The target was the tRNA threonylcarbamoyladenosine biosynthesis protein TsaE from Phycisphaerae.

Target sequence: MESRMTIMNNEQETLDAAINFAKQLTPPAVILLEGELGAGKTCFVRGMCEGLGGDPRQVSSPTFSIMQEYEVVSAGRLVHIDAYRLSGEDELATIGWDELLEDKNVVIAIEWPSRIKNALPPDSLTIQLEHIDIQTRELLINV

Starting nanobody, numbered sequentially along the chain: QVQLQESGGGLVQPGGSLRLSCAASGTTLEGHPLGWYRQAPGKERELVASITSLGDPVYAESVEGRFTISRDNVKNTLYLQMNSLKPEDTAMYYCRDWESNSWGQGTQVTVSS

Modelled complex:
Amino acid sequence: MESRMTIMNNEQETLDAAINFAKQLTPPAVILLEGELGAGKTCFVRGMCEGLGGDPRQVSSPTFSIMQEYEVVSAGRLVHIDAYRLSGEDELATIGWDELLEDKNVVIAIEWPSRIKNALPPDSLTIQLEHIDIQTRELLINV
Amino acid sequence: QVQLQESGGGLVQPGGSLRLSCAASGTTLEGHPLGWYRQAPGKERELVASITSLGDPVYAESVEGRFTISRDNVKNTLYLQMNSLKPEDTAMYYCRDWESNSWGQGTQVTVSS
């Protein structure tokens, strides 16, 4: 699939783009969220949760908890991982990574995926969020 | 003060239909992400259908093709059209406005031969 770029001028447009992206997902899926702090990664997960038929208000950053799960209707669950505090792939057993990858009815969204790059499935989808100015973000979808 | 009031439940035979309504006051439902949940006796409450802030419906696999969620912005009311009802659909049904985090009181649906 070709790369696609979208300009988002506020937080609502980031949510809307994520809703539209998530409507097209069929579990299982692994979604990699790349971008600097404040680029809208957690906001994108919130829109994904809504687009999968879940309550977007449940979504918060899992930086300290590492992993959170959200009830959605389009999959068994949306699993939200923040790999920022992981030192590498060796710590993946503590969150049950292999079992997650075997679950055929899960959507996994990963913030800071470079921390575990050698453990990522080859068919993962990458979402790049770039800060352009105070309210503007750039979304780039790579397959 | 947000209030949600469900109605339209009842007793129906397998294969029948019901239309649930959720009338809202104290808020405008247009543009809100909204959901329908159900809870059978002795079971956890489960989400069965939602409508996104963009107006797109999303359904659990167990009800897809049989249930239709919709919103009437003039009446400020959320609907759940339930067709081809099965005994497994027997539950108390609740609407929820995720924007205001509000629940209705529920309406009972009973599917029995």

All structures and binding effects here were computed, so experiments might show something different.

## Round 1: Ser53Tyr

Ser53, in the binder's CDR2, hydrogen-bonded to the target's helical Glu50 through both backbone and side chain. Versus the starting design, Ser53Tyr was predicted to be a far weaker binder and was dropped. It could not be placed reliably on the target, perhaps because a rigid ring could not reproduce serine's polar contact.

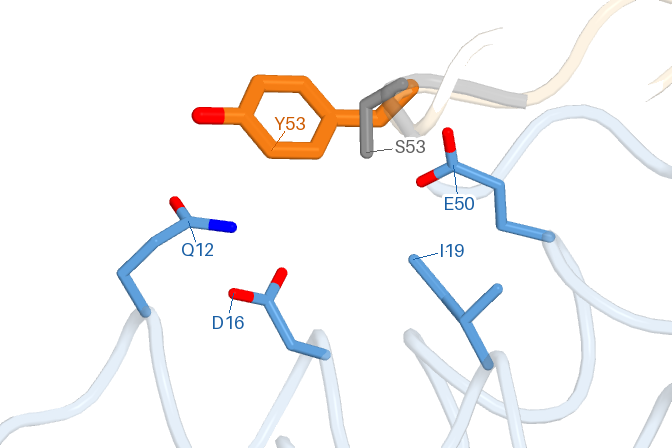
Ser53Tyr near target Gln12, Asp16, Ile19 and Glu50, with the old side chain gray, the new one orange and target residues blue. Each close-up shows one of several predicted models, with close polar atoms joined by dashes; the discussion ignores those that don't recur across predictions.

## Round 2: Val58Gly

The binder's Val58, also in CDR2, rested against the target's loop residues Gly53 and Val73. Grafting Val58Gly onto the starting design improved its predicted grip, and the variant became the incumbent. Glycine only grazed Val73, so added contact at this position did not explain the gain. Removing the side chain may have let CDR2 settle more comfortably.

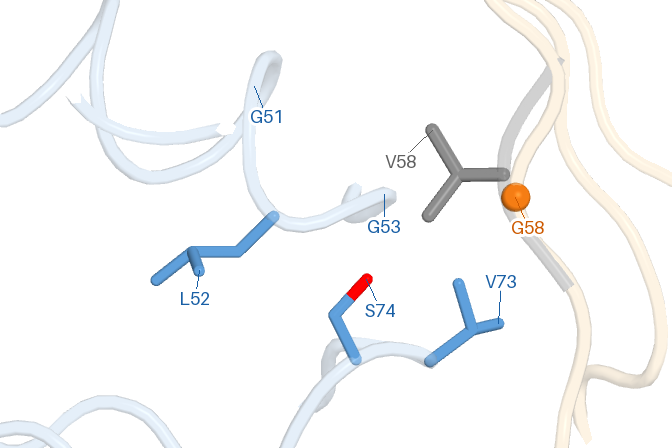
Val58Gly beside target Gly53 and Val73.

## Round 3: Ser53Phe/Asp56Ala/Arg96Lys/Trp98Lys

In the incumbent's CDR2, Ser53 bonded to target Glu50, and Asp56 formed a salt bridge with target Lys23. In CDR3, Arg96 sat near the like-charged target Arg57, while Trp98 covered target Gly54, Asp55 and Pro56 and made a backbone hydrogen bond to Arg57.

The computed effect of these swaps on binding was a large reduction, with no dependable binding arrangement. Losing a salt bridge and a broad aromatic surface could both have hurt, but no single swap could be blamed.

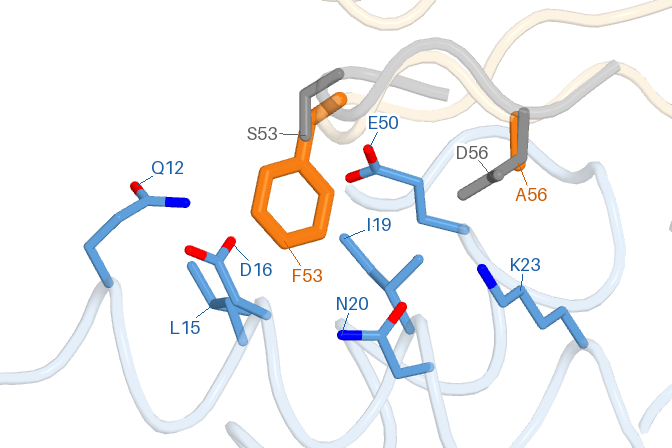
Ser53Phe and Asp56Ala laid onto the earlier design's pose, near target Ile19, Lys23 and Glu50.

## Round 4: Leu54Phe

The binder's Leu54, in CDR2, lay against Asp16 and Ile19 on a target helix. Following Leu54Phe, the nanobody was expected to bind much more weakly. Its position on the target became uncertain, leaving no contacts to explain why this version of the binder did not accommodate the ring.

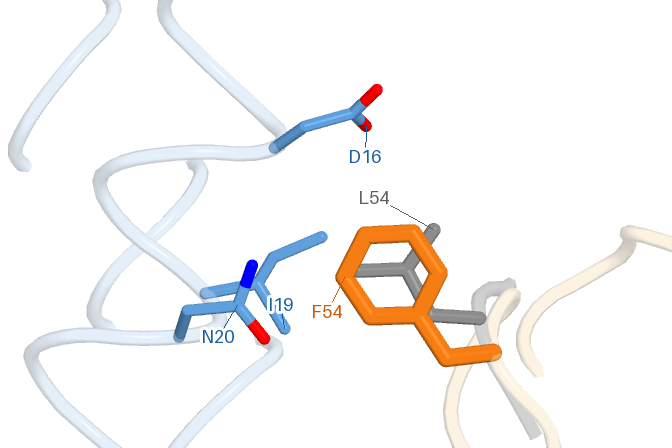
Leu54Phe beside target Asp16, Ile19 and Asn20.

## Round 5: Thr52Gln/Gly58Arg/Arg96Ser/Trp98Tyr

The binder's Thr52 touched target Ile19 and Glu50, and Gly58 brushed target Val73. Its Arg96 neighbored target Arg57, and Trp98 lay along the target from Gly54 to Arg57.

Versus the incumbent, this variant was probably a far weaker binder, and no convincing complex emerged. Longer side chains in CDR2 may have crowded the interface, or the smaller ring in CDR3 may have covered too little.

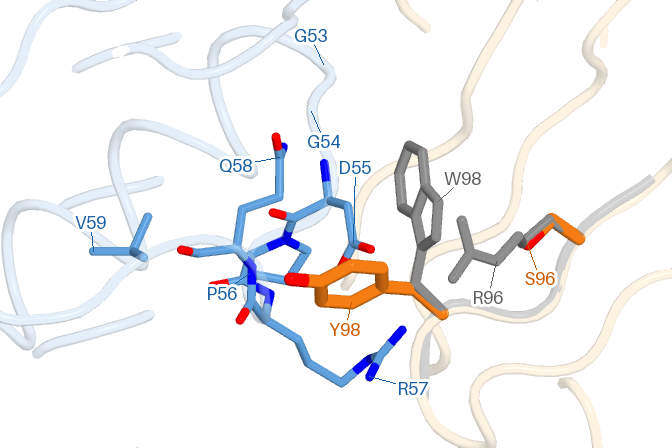
Trp98Tyr and Arg96Ser laid onto the earlier design's pose, near target Gly54, Asp55, Pro56 and Arg57.

## Round 6: Asp56Gln

The binder's Asp56 lay against the target's helical Lys23 and paired with its charge. Grafting Asp56Gln onto the incumbent loosened its modelled grip, so aspartate stayed.

Glutamine still touched Lys23 and hydrogen-bonded to target Asn20, and binder Pro57 gained a backbone hydrogen bond to Lys23. However, the salt bridge disappeared, as did the contact between binder Asn101 and target Arg57. The neutral bonds apparently did not repay those losses.

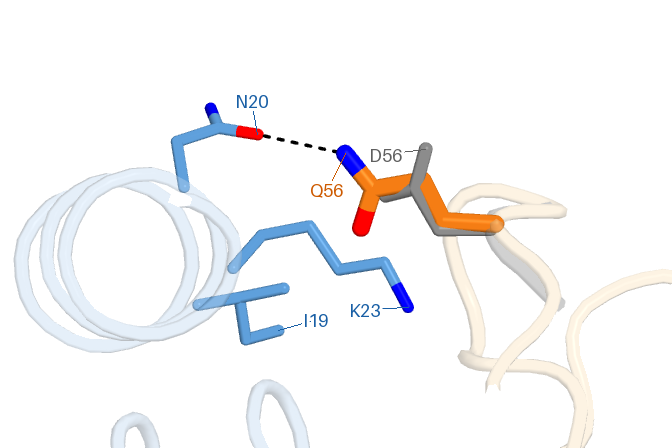
Asp56Gln near target Ile19, Asn20 and Lys23.

## Round 7: Pro33Ser

Pro33, in the binder's CDR1, nestled against target Glu50 and Pro56. Judged against the incumbent, the predicted effect of Pro33Ser was a large reduction in binding, with no trustworthy placement. Proline offers a compact nonpolar surface and restrains the backbone, and serine may have sacrificed both.

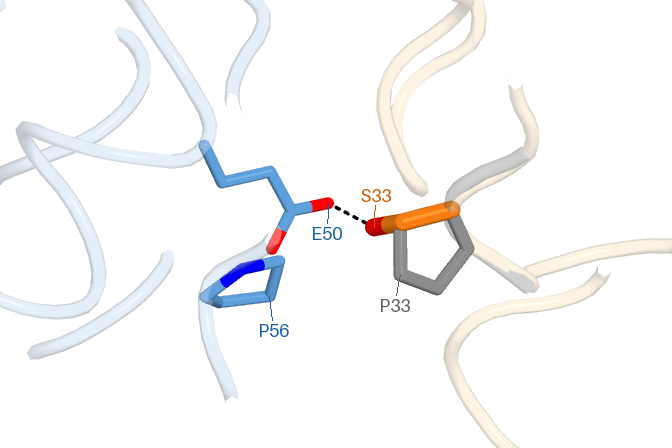
Pro33Ser beside target Glu50 and Pro56.

## Round 8: Ser53Leu

The incumbent still held target Glu50 through the hydrogen bonds of Ser53. Following Ser53Leu, the nanobody was predicted to bind far more weakly and had no well-defined position. Leucine's side chain cannot donate a hydrogen bond, which plausibly made it a poor neighbor for a carboxylate.

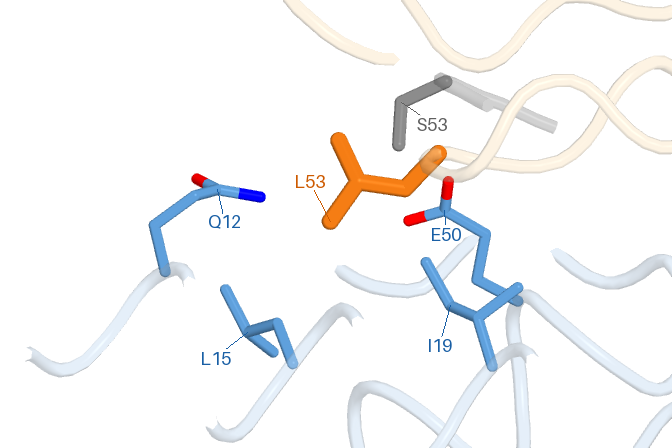
Ser53Leu laid onto the earlier design's pose, near target Leu15, Ile19 and Glu50.

## Round 9: Gly58Phe

The binder's Gly58 made only slight contact with target Val73. Versus the incumbent, Gly58Phe was probably the weaker binder, and glycine was retained.

The ring reached target Gly51, Leu52, Gly53 and Val73. Binder Ser50 traded its packing against target Gly53 for a hydrogen bond to that residue's backbone, and binder Trp98 gained one to target Asp55, but framework Leu47 lost touch with Val73. As with valine, bulk here may have disturbed the surrounding fit despite adding contacts.

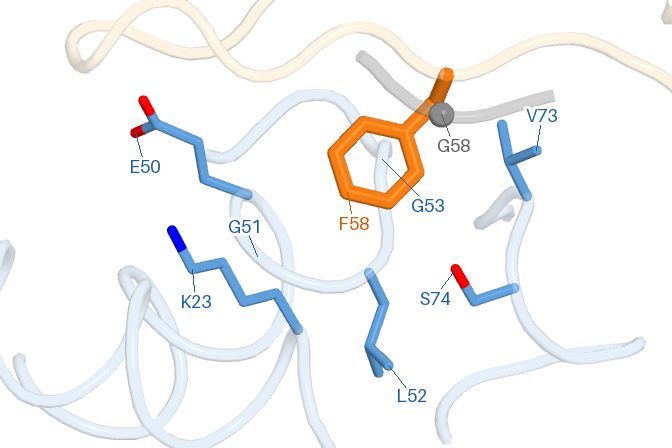
Gly58Phe near target Gly51, Leu52, Gly53 and Val73.

## Round 10: Ser53Arg

The binder's Ser53 offered target Glu50 a small, neutral hydrogen-bonding partner. Grafting Ser53Arg onto the incumbent greatly improved its predicted grip, making this the new incumbent.

Arginine kept the backbone hydrogen bond to Glu50, added a salt bridge to it, and lay against both Glu50 and target Ile19. Size alone therefore seemed not to be the problem with tyrosine or leucine. Arginine's flexible chain could probably cover nonpolar surface while bringing a positive charge to the carboxylate.

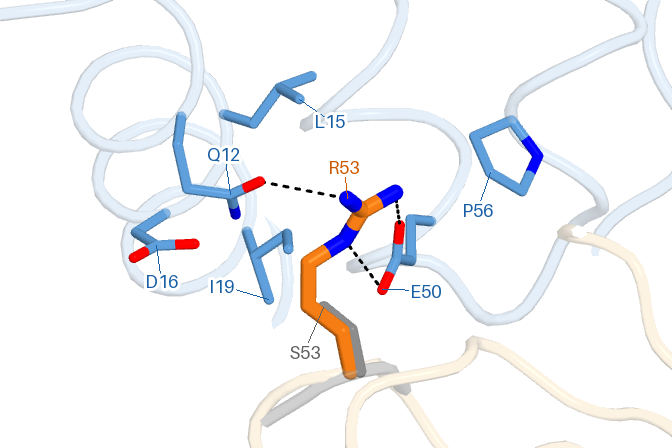
Ser53Arg near target Asp16, Ile19 and Glu50.

## Round 11: Pro33Asn/Tyr59Val/Glu99Asn/Ser100Tyr

The binder's Pro33 met target Glu50 and Pro56. Its Tyr59 in CDR2 skimmed target Val73, while in CDR3 Glu99 skimmed target Arg57 and Ser100 had no steady partner.

The expected effect on binding was a large reduction from the incumbent, and the complex could not be modelled with confidence. Loss of proline was a plausible cause given round 7, although the other swaps may have contributed.

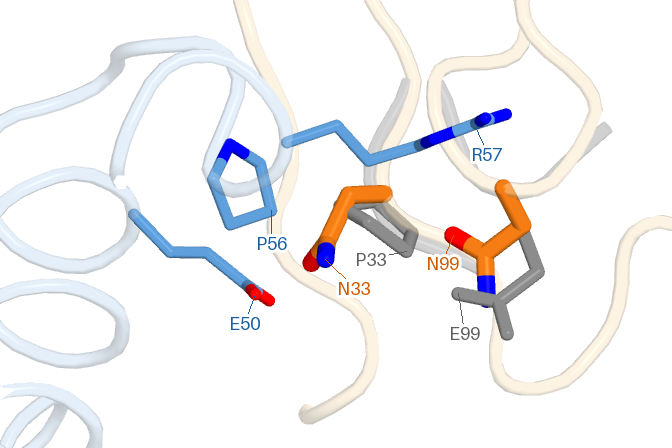
Pro33Asn and Glu99Asn laid onto the earlier design's pose, near target Glu50, Pro56 and Arg57.

## Round 12: Pro33Ile

The incumbent's Pro33 still sat against target Glu50 and Pro56. Following Pro33Ile, the nanobody was predicted to bind much more weakly, without a reliable placement. Since a nonpolar replacement fared poorly just as serine had, proline's shape or backbone restraint probably mattered more than hydrophobicity alone.

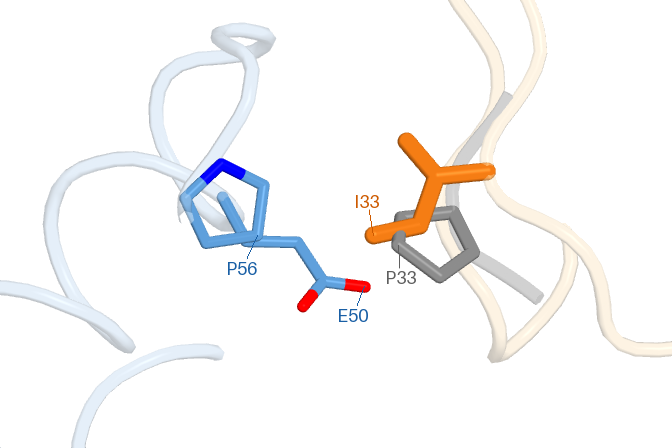
Pro33Ile beside target Glu50 and Pro56.

## Round 13: Pro33Ala/Asp56Ser/Tyr59Arg/Asn101Leu

The binder's Pro33 contacted target Glu50 and Pro56, and Asp56 paired with target Lys23. Its Tyr59 grazed target Val73, and Asn101 in CDR3 leaned on target Arg57.

Versus the incumbent, this variant was probably a far weaker binder, and how it would sit was unclear. It removed both the proline and the Lys23 salt bridge, each of which had seemed valuable in single swaps, but their shares could not be separated.

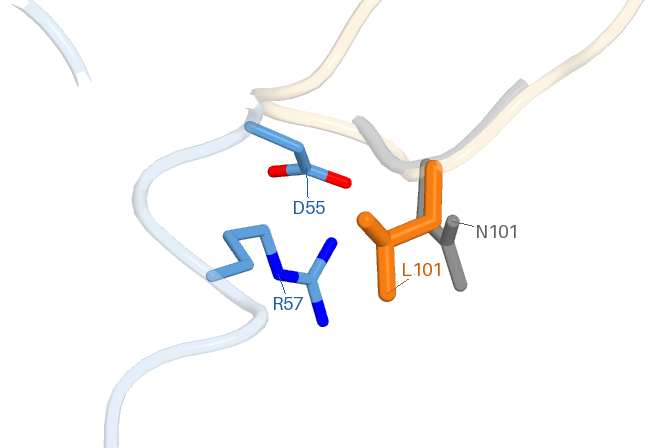
Asn101Leu laid onto the earlier design's pose, near target Asp55 and Arg57.

## Round 14: Leu54Phe/Tyr59Thr/Ser100Thr/Asn101Gln

The binder's Leu54 rested on target Asp16 and Ile19, and Tyr59 lightly touched target Val73. Its Ser100 had no lasting contact, and Asn101 met target Arg57. Grafting these swaps onto the incumbent improved its predicted grip, and all were carried forward.

Phe54, Thr59 and Thr100 behaved much like their predecessors, while Gln101 kept the Arg57 contact and added a hydrogen bond to target Asp55. Binder Leu47 also reached target Val72, and binder Trp98 reached target Gly53. Glutamine's extra length may have helped, but no swap was isolated. Leu54Phe had fared badly in round 4, so its effect seemed to depend on context, perhaps the neighboring Arg53 or the accompanying swaps.

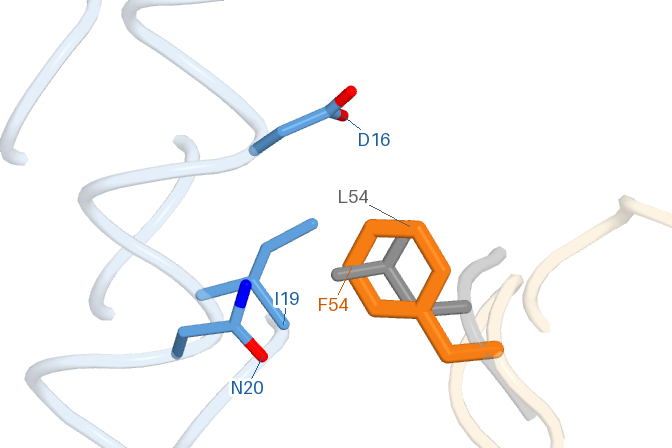
Leu54Phe beside target Asp16, Ile19 and Asn20.

## Round 15: Ser50Arg

Ser50, in the binder's CDR2, sat against the target's loop residue Gly53. Judged against the incumbent, the computed effect of Ser50Arg was a large reduction in binding. No credible complex was obtained, possibly because arginine had too little room so close to the target's backbone.

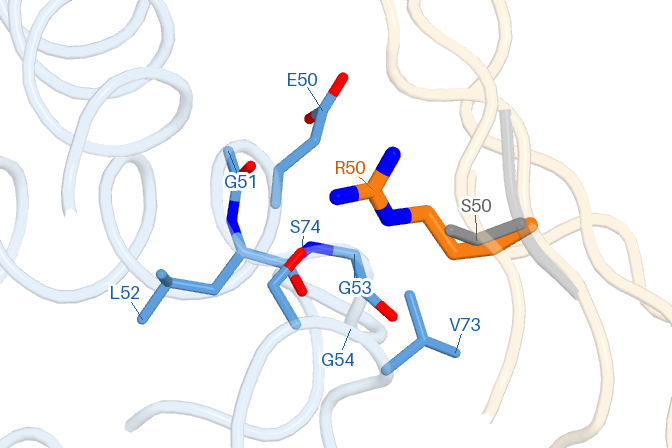
Ser50Arg laid onto the earlier design's pose, near target Glu50, Gly53 and Val73.

## What the predictions favored

The best design came from round 14. It carried Ser53Arg/Leu54Phe/Val58Gly/Tyr59Thr/Ser100Thr/Asn101Gln and was predicted to bind far better than the start, with a confidently modelled interface.

Final sequence: QVQLQESGGGLVQPGGSLRLSCAASGTTLEGHPLGWYRQAPGKERELVASITRFGDPGTAESVEGRFTISRDNVKNTLYLQMNSLKPEDTAMYYCRDWETQSWGQGTQVTVSS

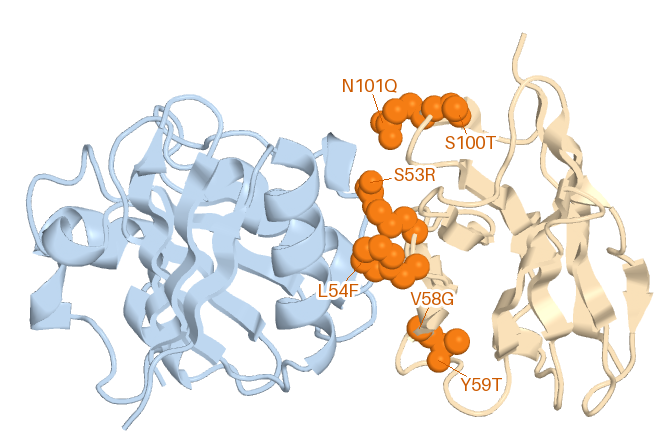
The final complex, with the target pale blue, the binder pale orange and side chains that differ from the start as orange spheres.

Against the target's helices, the predictions favored complementary charges in the binder: a flexible, positive Arg53 for Glu50 and a negative Asp56 for Lys23. Binder Thr52 and a hydrophobic residue at 54 covered target Ile19, with phenylalanine accepted only in the later context. Pro33 was preferred against target Glu50 and Pro56, and small residues at binder positions 50 and 58 suited the loop around target Gly53.

The best model also used the binder's aromatic Trp98 across target Gly53 to Pro56, Arg96 and Gln101 as polar partners for target Asp55, and the Glu99 backbone for target Arg57. Framework Leu47 lay along target Glu71 to Val73. None of these binder positions was tested alone.

The predictions argued against replacing the binder's Pro33, neutralizing Asp56, putting aromatic or purely nonpolar side chains at 53, or adding bulk at 50 or 58.